# Mutating a minibinder against a DUF507 protein

The starting design is a 91-residue helical minibinder whose second and third helices lie against a DUF507 domain-containing protein from unclassified Nitrospirota. The loop after helix 3 pairs, backbone to backbone, with a target loop.

Target sequence: MLSEDEIRSLSKEMRRVLSDVRGLEFLRPVEEIEEKISSVLSQNMQEEIKLNAECDKIMDQYAGQIERGDADPHKLFSMIKRKLAREKGVVL

Starting binder: DDEDDEERELLLKLLKKELKKAFADLFEEVGPDEEDVLDEIADGFVKMVMRRAKSNDKDDLKRLIRMIKRQAKVLISILDDIKLPPDDDDQ

Modelled complex:
């Protein structure tokens, strides 16, 4: 997951990439573009946080299998998370 | 090591193609000048992703893929906030 500092840094880099493209013009001030990018990245992180919480609830259904060693919790969590992300349209 | 490098190169080419697709909606038609702009955008974002990669292991490659997917979502969200100036103004 991206931290707040990573989101801020990435937003500036993405805006700078676009600013360096000859023939591309911003219709908004650069500060608004950067904030829009940051907002989208933050929303993506909030969606992932909610997805992780839902995955944790589903993992509770497999607690017995995990305790017996019948399931690898890291692999199972990853599989559940990918399935949920696909169903909900969440970018991981 | 050479197989990992080939996989990384192939993945970056695929991601460049996906970025160009995402940005194609900036234009009503994609001609040679618009294609050049799409190449510049995609190359810039690929370079940014390469700078943020810290190692060449498989986990770093998966992290790169995630970053590119996030970039595409961001770019789609700001399509209305950017445009290509008319070509005749540049000529």
């Amino acid at each position: 997951m991206l931290s707040e500092d990573e989101i801020r840094s990435l937003s500036k880099e993405m805006r700078r990439v676009l600013s360096d493209v000859r023939g591309l013009e911003f219709l908004r001030p650069v500060e608004e573009i950067e904030e829009k990018i940051s907002s989208v990245l933050s929303q993506n992180m909030q969606e992932e946080i909610k997805l992780n919480a839902e995955c944790d609830k589903i993992m509770d259904q497999y607690a017995g299998q995990i305790e017996r060693g019948d399931a690898d919790p890291h692999k199972l969590f990853s599989m559940i998370k990918r399935k949920l992300a696909r169903e909900k349209g969440v970018v991981l | 090591d050479d197989e990992d490098d080939e996989e990384r190169e192939l993945l970056l080419k695929l991601l460049k193609k996906e970025l160009k697709k995402a940005f194609a909606d900036l234009f009503e038609e994609v001609g040679p000048d618009e294609e050049d702009v799409l190449d510049e955008i995609a190359d810039g974002f690929v370079k940014m992703v390469m700078r943020r990669a810290k190692s060449n292991d498989k986990d770093d490659l998966k992290r790169l893929i995630r970053m590119i997917k996030r970039q595409a979502k961001v770019l789609i969200s700001i399509l209305d906030d950017i445009k290509l100036p008319p070509d005749d103004d540049d000529q």

All structures and binding outcomes here are computer predictions, not measurements. Each mutant is compared with the parent, the best design so far. Mutations are in the binder, and the partners they contact belong to the target.

## Leu84Arg and Pro85Met

In the binder's loop, Leu84 grazes target Gly23 and Leu24, while Pro85 rests on both and on Glu25. The calculation has no real preference, so the parent stays. Met85 adds a backbone hydrogen bond to Gly23 but leaves Leu24, possibly an even trade.

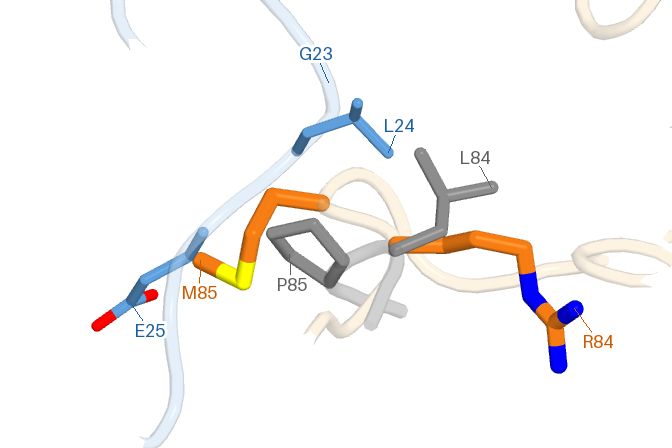
Pro85Met and Leu84Arg beside target Gly23, Leu24 and Glu25, with old side chains gray, new ones orange and target residues blue. Throughout, dashed lines are the polar contacts of just the one model drawn; only those that persist from model to model count as bonds in the text.

## Ile41His and Ile82Val

Ile41 in helix 2 meets target Val21 and Leu24; loop residue Ile82 meets Leu24 and Phe26. The pair is strongly disfavored by the calculation. No reliable pose emerges, but a polar histidine and a shorter valine may both suit this greasy patch poorly.

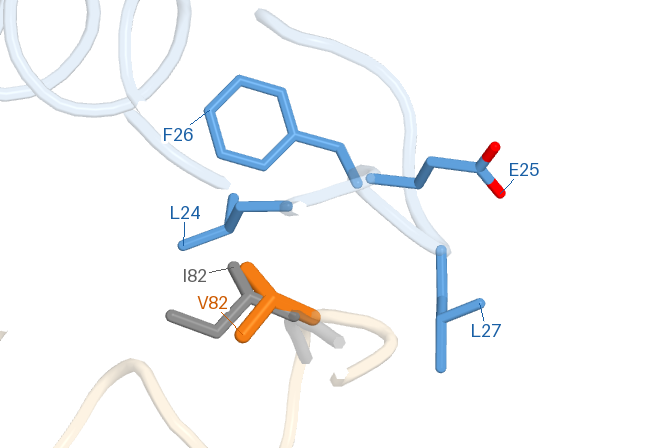
Ile82Val near target Leu24, Glu25, Phe26 and Leu27.

## Val74Tyr and Asp81Met

In helix 3, Val74 sits among target Met14, Ile37, Val40 and Leu41. Asp81 touches Arg28 and Ile33, salt-bridges Lys36 and pairs with Leu27's backbone. This mutant is neither favored nor disfavored, and is set aside. Tyr74 keeps only Val40 but hydrogen-bonds to Glu47, while Met81 retains the backbone bond and replaces the salt bridge with packing.

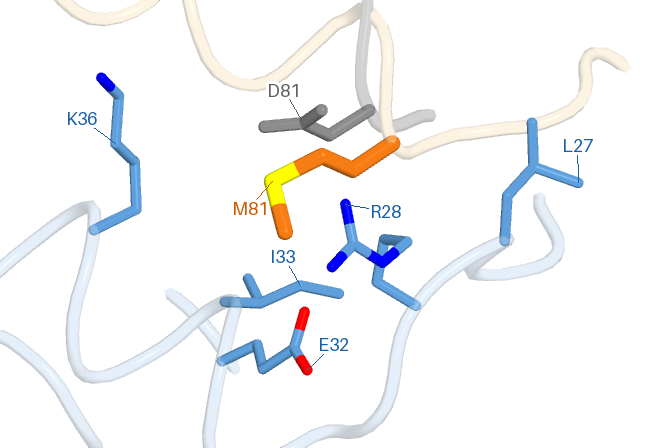
Asp81Met with target Leu27, Arg28, Glu32, Ile33 and Lys36.

## Phe45Val and Val74Trp

Phe45 in helix 2 covers target Met14, Val17 and Leu18, and Val74 shares Met14. The calculation disfavors the change. Val45 hardly reaches Val17, and although Trp74 extends to Leu18, it apparently cannot replace the lost ring.

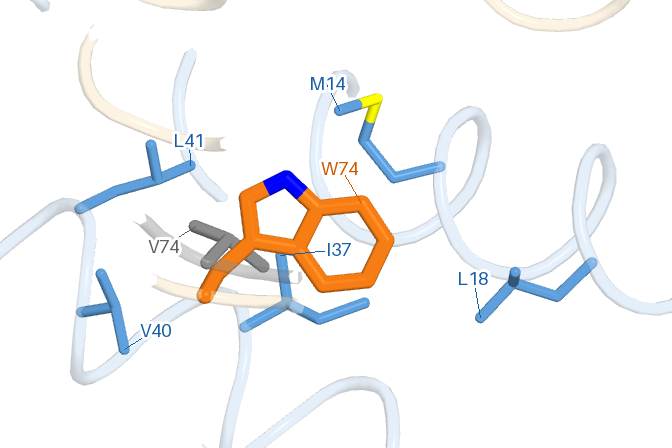
Val74Trp among target Met14, Leu18, Ile37, Val40 and Leu41.

## Glu40Lys and Arg52Asn

In helix 2, Glu40 touches target Val21 and hydrogen-bonds to Arg22's backbone. Arg52 hydrogen-bonds to Ser9, lies on Leu10 and salt-bridges Glu13. The mutant is disfavored. Lys40 loses the backbone bond, Asn52 only hydrogen-bonds to Glu13, and binder Arg70 parts from target Glu48. The lost charge pairs are a plausible cause.

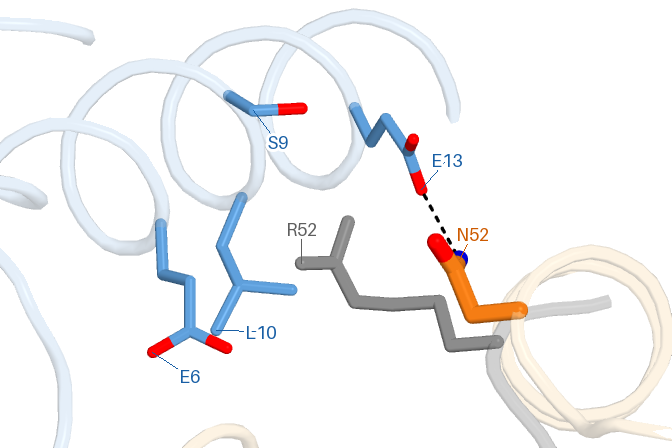
Arg52Asn near target Glu6, Ser9, Leu10 and Glu13.

## Val37Gln and Ile82Val

Val37 in helix 2 brushes target Val21, and Ile82 lies against Leu24 and Phe26. The calculation favors the parent. Gln37 bonds to Arg22's backbone and binder Glu40 pairs with that arginine, but Val82 contacts only Glu25. The polar gains seem not to repay the hydrophobic loss.

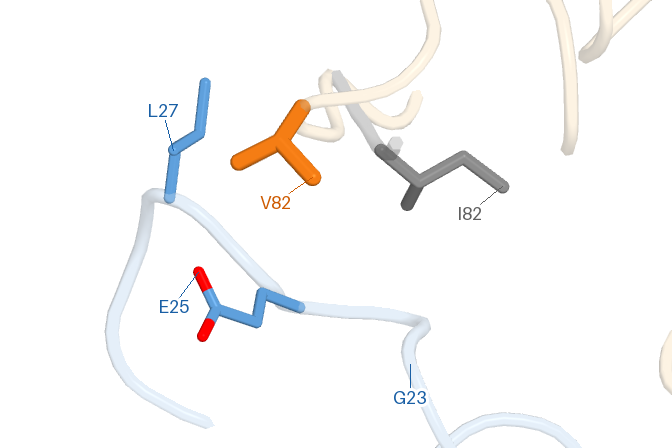
Ile82Val near target Gly23, Glu25 and Leu27, with the old binder laid onto the new pose.

## Lys73Val and Leu84Phe

Lys73 in helix 3 salt-bridges target Glu47, while Leu84 skims Gly23 and Leu24. The result is about level, leaving the parent in place. Val73 meets Val91 and Phe84 settles onto Gly23 and Leu24, perhaps offsetting the missing salt bridge.

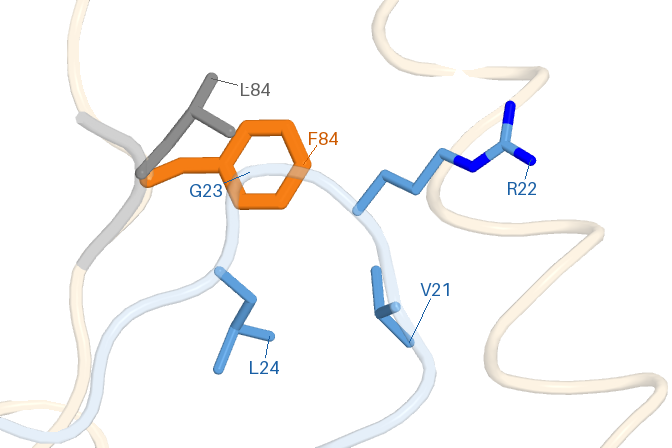
Leu84Phe beside target Val21, Arg22, Gly23 and Leu24.

## Ile41Leu and Arg52Tyr

Ile41 contacts target Val21 and Leu24, and Arg52 engages Ser9, Leu10 and Glu13. These mutations are disfavored, and the pose is too uncertain to read. Tyrosine lacks the charge to complement Glu13, though leucine's different branching may also matter.

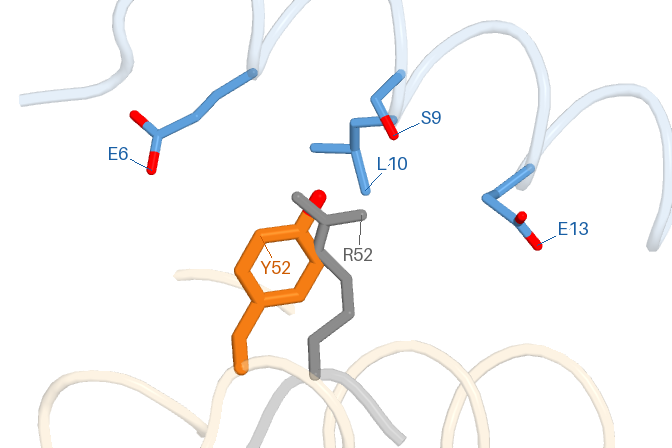
Arg52Tyr near target Glu6, Ser9, Leu10 and Glu13.

## Arg52Asp and Leu75Gln

Arg52 pairs with target Glu13; Leu75 in helix 3 only grazes Met14 and Leu18. The calculation disfavors this mutant heavily and finds no dependable pose. Aspartate could repel Glu13, and glutamine could disturb the binder's own hydrophobic packing.

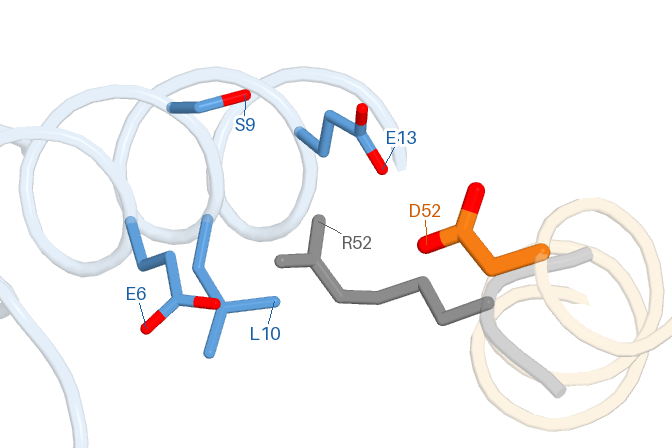
Arg52Asp near target Glu6, Ser9, Leu10 and Glu13.

## Phe45Ser and Gln71Tyr

Phe45 spans target Met14, Val17 and Leu18, and Gln71 reaches Met14 from helix 3. The combination is disfavored. Tyr71 adds a hydrogen bond to Met14's backbone, but Ser45 scarcely touches Val17. As with valine, shrinking position 45 probably leaves the patch poorly covered.

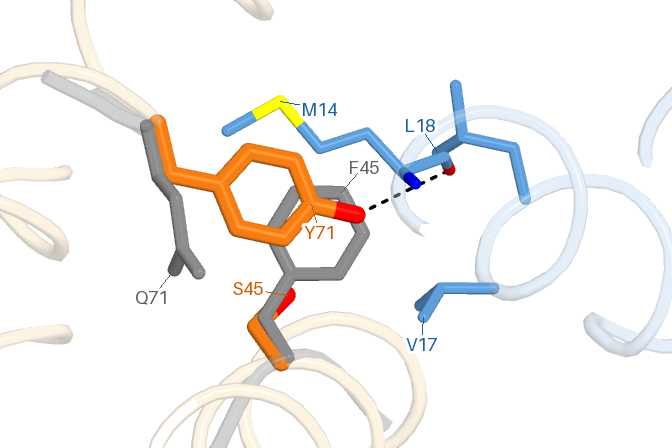
Gln71Tyr and Phe45Ser at target Met14, Val17 and Leu18.

## Glu40Trp and Gln71Trp

Glu40 contacts target Val21 and Arg22's backbone, while Gln71 rests on Met14. The calculation disfavors the two tryptophans. Trp40 leans on Val21 and Arg22 without the hydrogen bond, and Trp71 still meets only Met14, so the bulk seems to buy little.

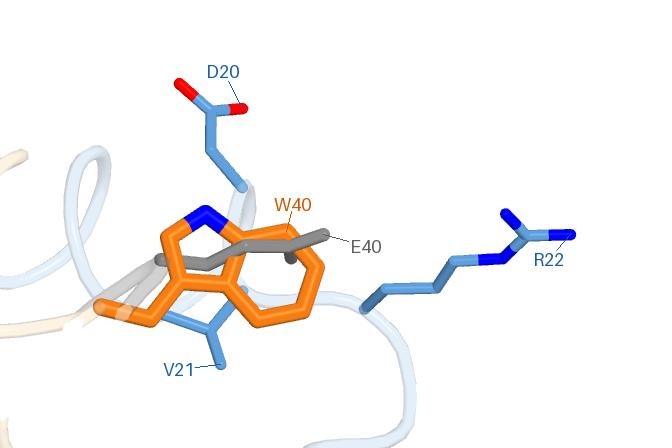
Glu40Trp beside target Asp20, Val21 and Arg22.

## Val74Asp and Asp80Ser

Val74 nestles against target Met14, Ile37, Val40 and Leu41; Asp80, also in helix 3, brushes Leu27. The calculation is essentially indifferent, and the parent is kept. Asp74 retains only Val40, and binder Arg70 switches from target Glu48 to Glu47. The contacts do not explain why a charge is tolerated here.

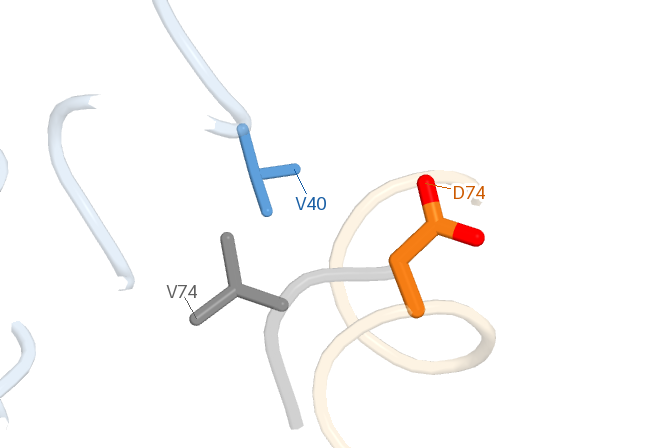
Val74Asp near target Val40, with the old binder laid onto the new pose.

## Glu40Ile and Met48Leu

Glu40 touches target Val21 and Arg22, and Met48 in helix 2 lies across Leu10, Glu13, Met14 and Val17. The pair is favored by the calculation and becomes the parent. Leu48 keeps the same partners, while Ile40 only skims Val21. Binder Ile41 now reaches target Leu18 and binder Arg51 salt-bridges Glu13, although binder Lys62 nears the like-charged target Arg82. Helix 2 may be better seated, but neither mutation can be credited alone.

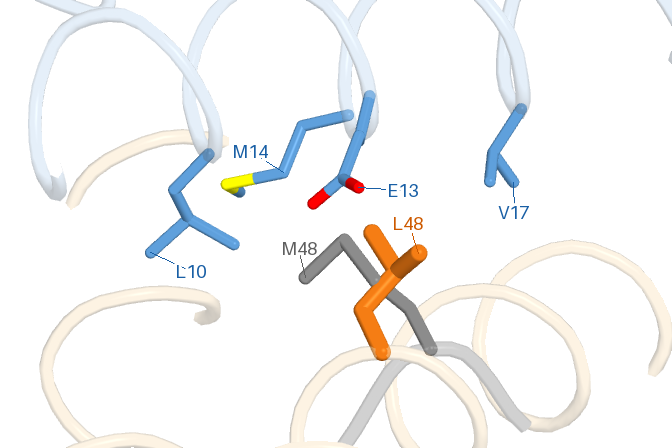
Met48Leu against target Leu10, Glu13, Met14 and Val17.

## Ile41Phe and Lys69Leu

Ile41 now rests on target Leu18, and Lys69 in helix 3 grazes Val91. This mutant is sharply disfavored, with no trustworthy pose. Histidine and leucine at 41 also came with uncertain poses, hinting that isoleucine's shape matters.

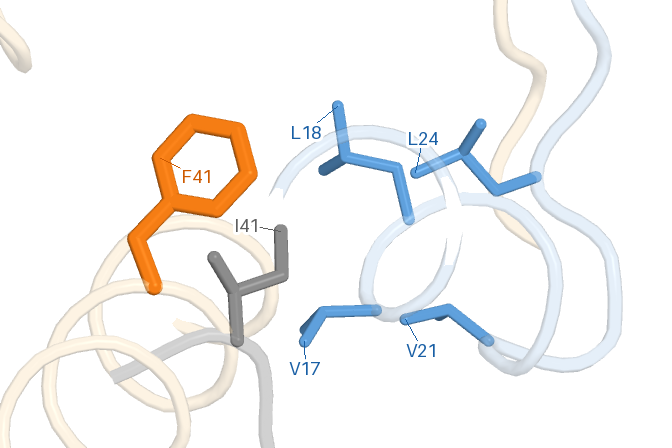
Ile41Phe near target Val17, Leu18, Val21 and Leu24, with the mutant laid onto the parent's pose.

## Ile40Val and Arg51Phe

Ile40 lightly touches target Val21, and Arg51 in helix 2 salt-bridges Glu13. The calculation disfavors the swap. Val40 of the binder remains marginal, Phe51 finds no stable partner, and binder Leu48 slips off target Leu10. Losing the charge pair is the likelier cause.

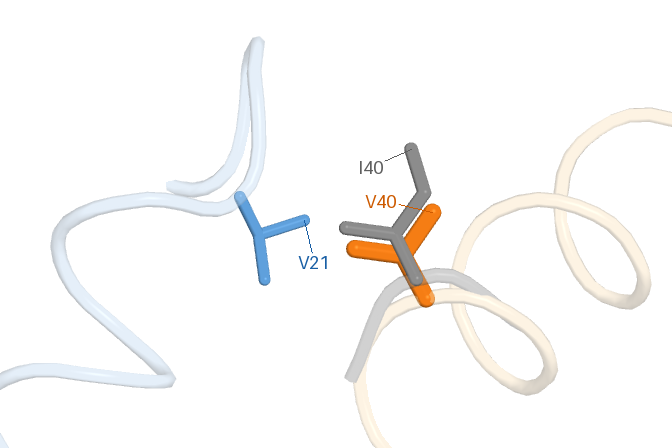
Ile40Val beside target Val21.

## Gly44Pro and Leu48Tyr

Gly44, within helix 2, just touches target Val17, and Leu48 covers Leu10, Glu13, Met14 and Val17. The mutant is disfavored by a wide margin and cannot be placed reliably. Proline tends to break helices, and tyrosine may crowd the site.

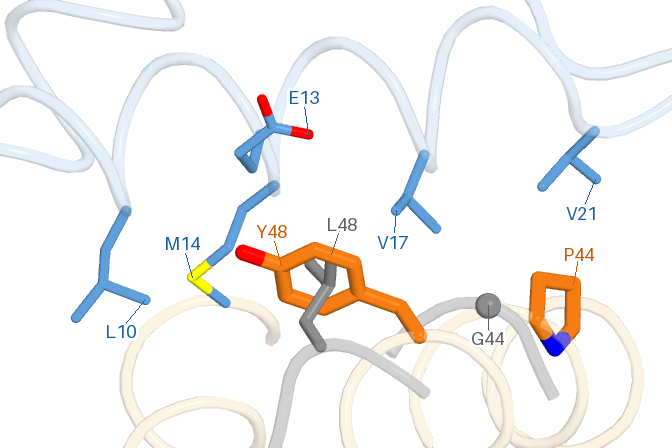
Leu48Tyr and Gly44Pro near target Leu10, Glu13, Met14, Val17 and Val21.

## Gln71Met and Leu84Tyr

Gln71 lies on target Met14, while Leu84 brushes Gly23 and Leu24. The calculation favors this mutant, making it the new parent. Met71 reaches Leu10 as well as Met14, and Tyr84 lies against Gly23 and Leu24. Binder Pro85 leaves Leu24, and binder Lys62 moves away from target Arg82. Flexible, nonpolar methionine may fit better than the rings tried at 71, though the two mutations are not separated.

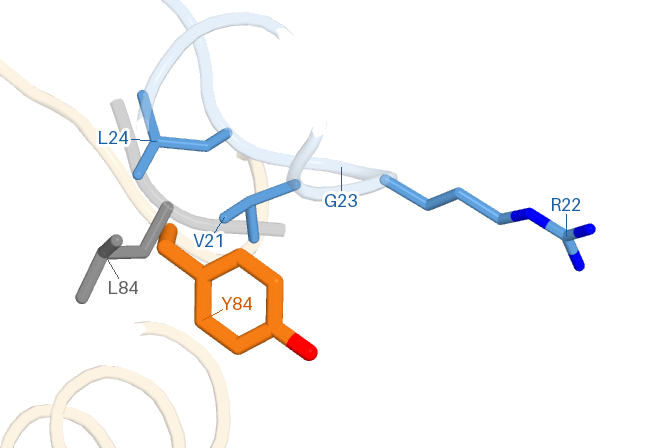
Leu84Tyr beside target Val21, Arg22, Gly23 and Leu24.

## Leu48Asp and Val74Leu

Leu48 covers target Leu10, Glu13, Met14 and Val17, and Val74 contacts Met14, Ile37, Val40 and Leu41. The pair is strongly disfavored. Asp48 keeps only Glu13, a like charge, while Leu74 shifts toward Asn44 and Val91. Binder Arg52 loses its salt bridge and binder Phe45 leaves target Leu18. Since position 74 has tolerated larger changes, Asp48 is the main suspect.

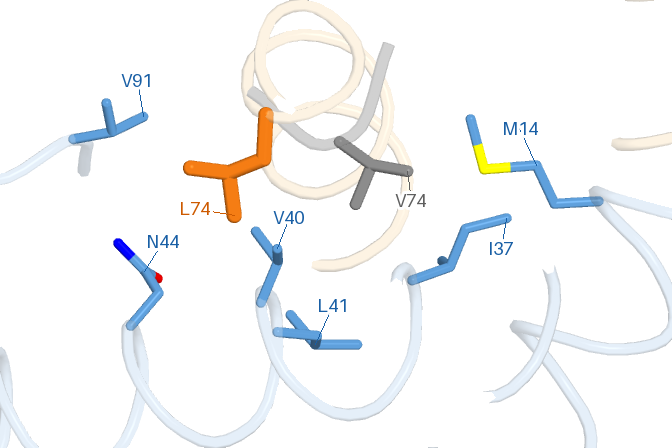
Val74Leu among target Met14, Ile37, Val40, Leu41, Asn44 and Val91.

## Lys69Arg and Arg70Leu

In helix 3, Lys69 grazes target Val91. Arg70 hydrogen-bonds to Asn44, touches Met45 and salt-bridges Glu48. These mutations are favored by the calculation and are kept. Arg69 rests on Val91, and Leu70 fits against Leu41, Asn44 and Val91. Binder Arg66 takes over Glu48 and binder Lys73 bonds to Asn44, so the design appears to gain hydrophobic packing while neighbors supply the polar contacts.

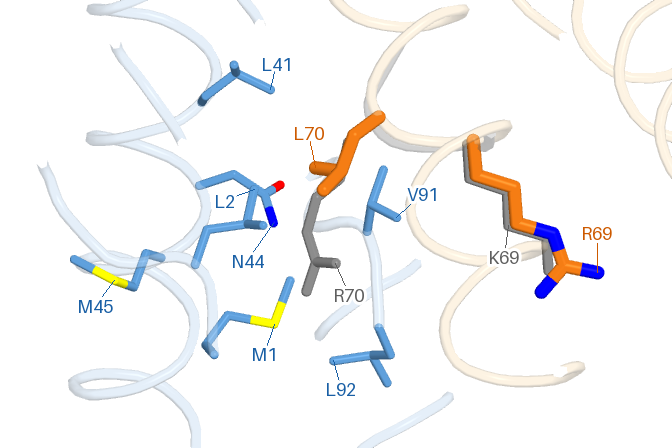
Arg70Leu and Lys69Arg near target Leu41, Asn44, Met45, Val91 and Leu92.

## The resulting design

The best design carries Glu40Ile, Met48Leu, Lys69Arg, Arg70Leu, Gln71Met and Leu84Tyr. The calculation strongly favors it over the start and models its interface confidently.

Final binder: DDEDDEERELLLKLLKKELKKAFADLFEEVGPDEEDVLDIIADGFVKLVMRRAKSNDKDDLKRLIRMIRLMAKVLISILDDIKYPPDDDDQ

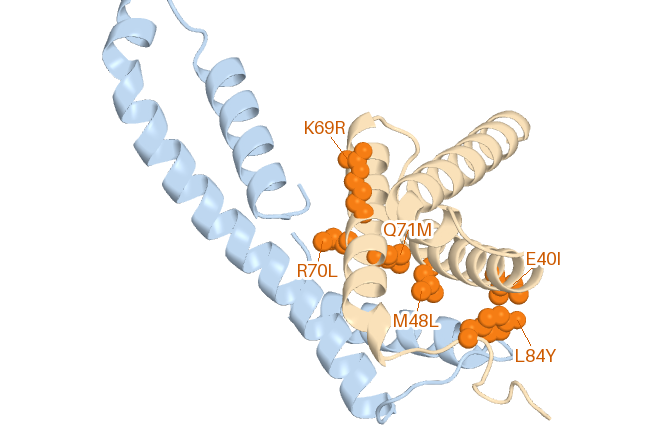
The final complex, with the target pale blue, the binder pale orange and side chains that differ from the start as orange spheres.

## What this target wants

Because mutations come in pairs, preferences at single positions are inferences. The predictions favor hydrophobic cover over target Leu10, Met14, Val17 and Leu18, supplied by binder Ile41, Phe45, Leu48 and Met71. Binder Leu70 and Val74 extend that cover to target Leu41 and its neighbors, though position 74 is more forgiving than its contacts suggest.

Around this core, the calculation favors positive side chains facing the target's glutamates: binder Arg52, and probably Arg51, toward Glu13, with Arg66 toward Glu48. Lys73 pairs with target Glu47 but seems replaceable. Binder residues 81 and 83 pair through their backbones with target Leu27 and Glu25, Ile82 covers target Leu24 and Phe26, and position 84 accepts an aromatic ring.

The predictions argue against shrinking binder Phe45 or Ile82, replacing Ile41, placing acids near target Glu13, using bulky rings at binder positions 48 or 71, and putting proline inside helix 2.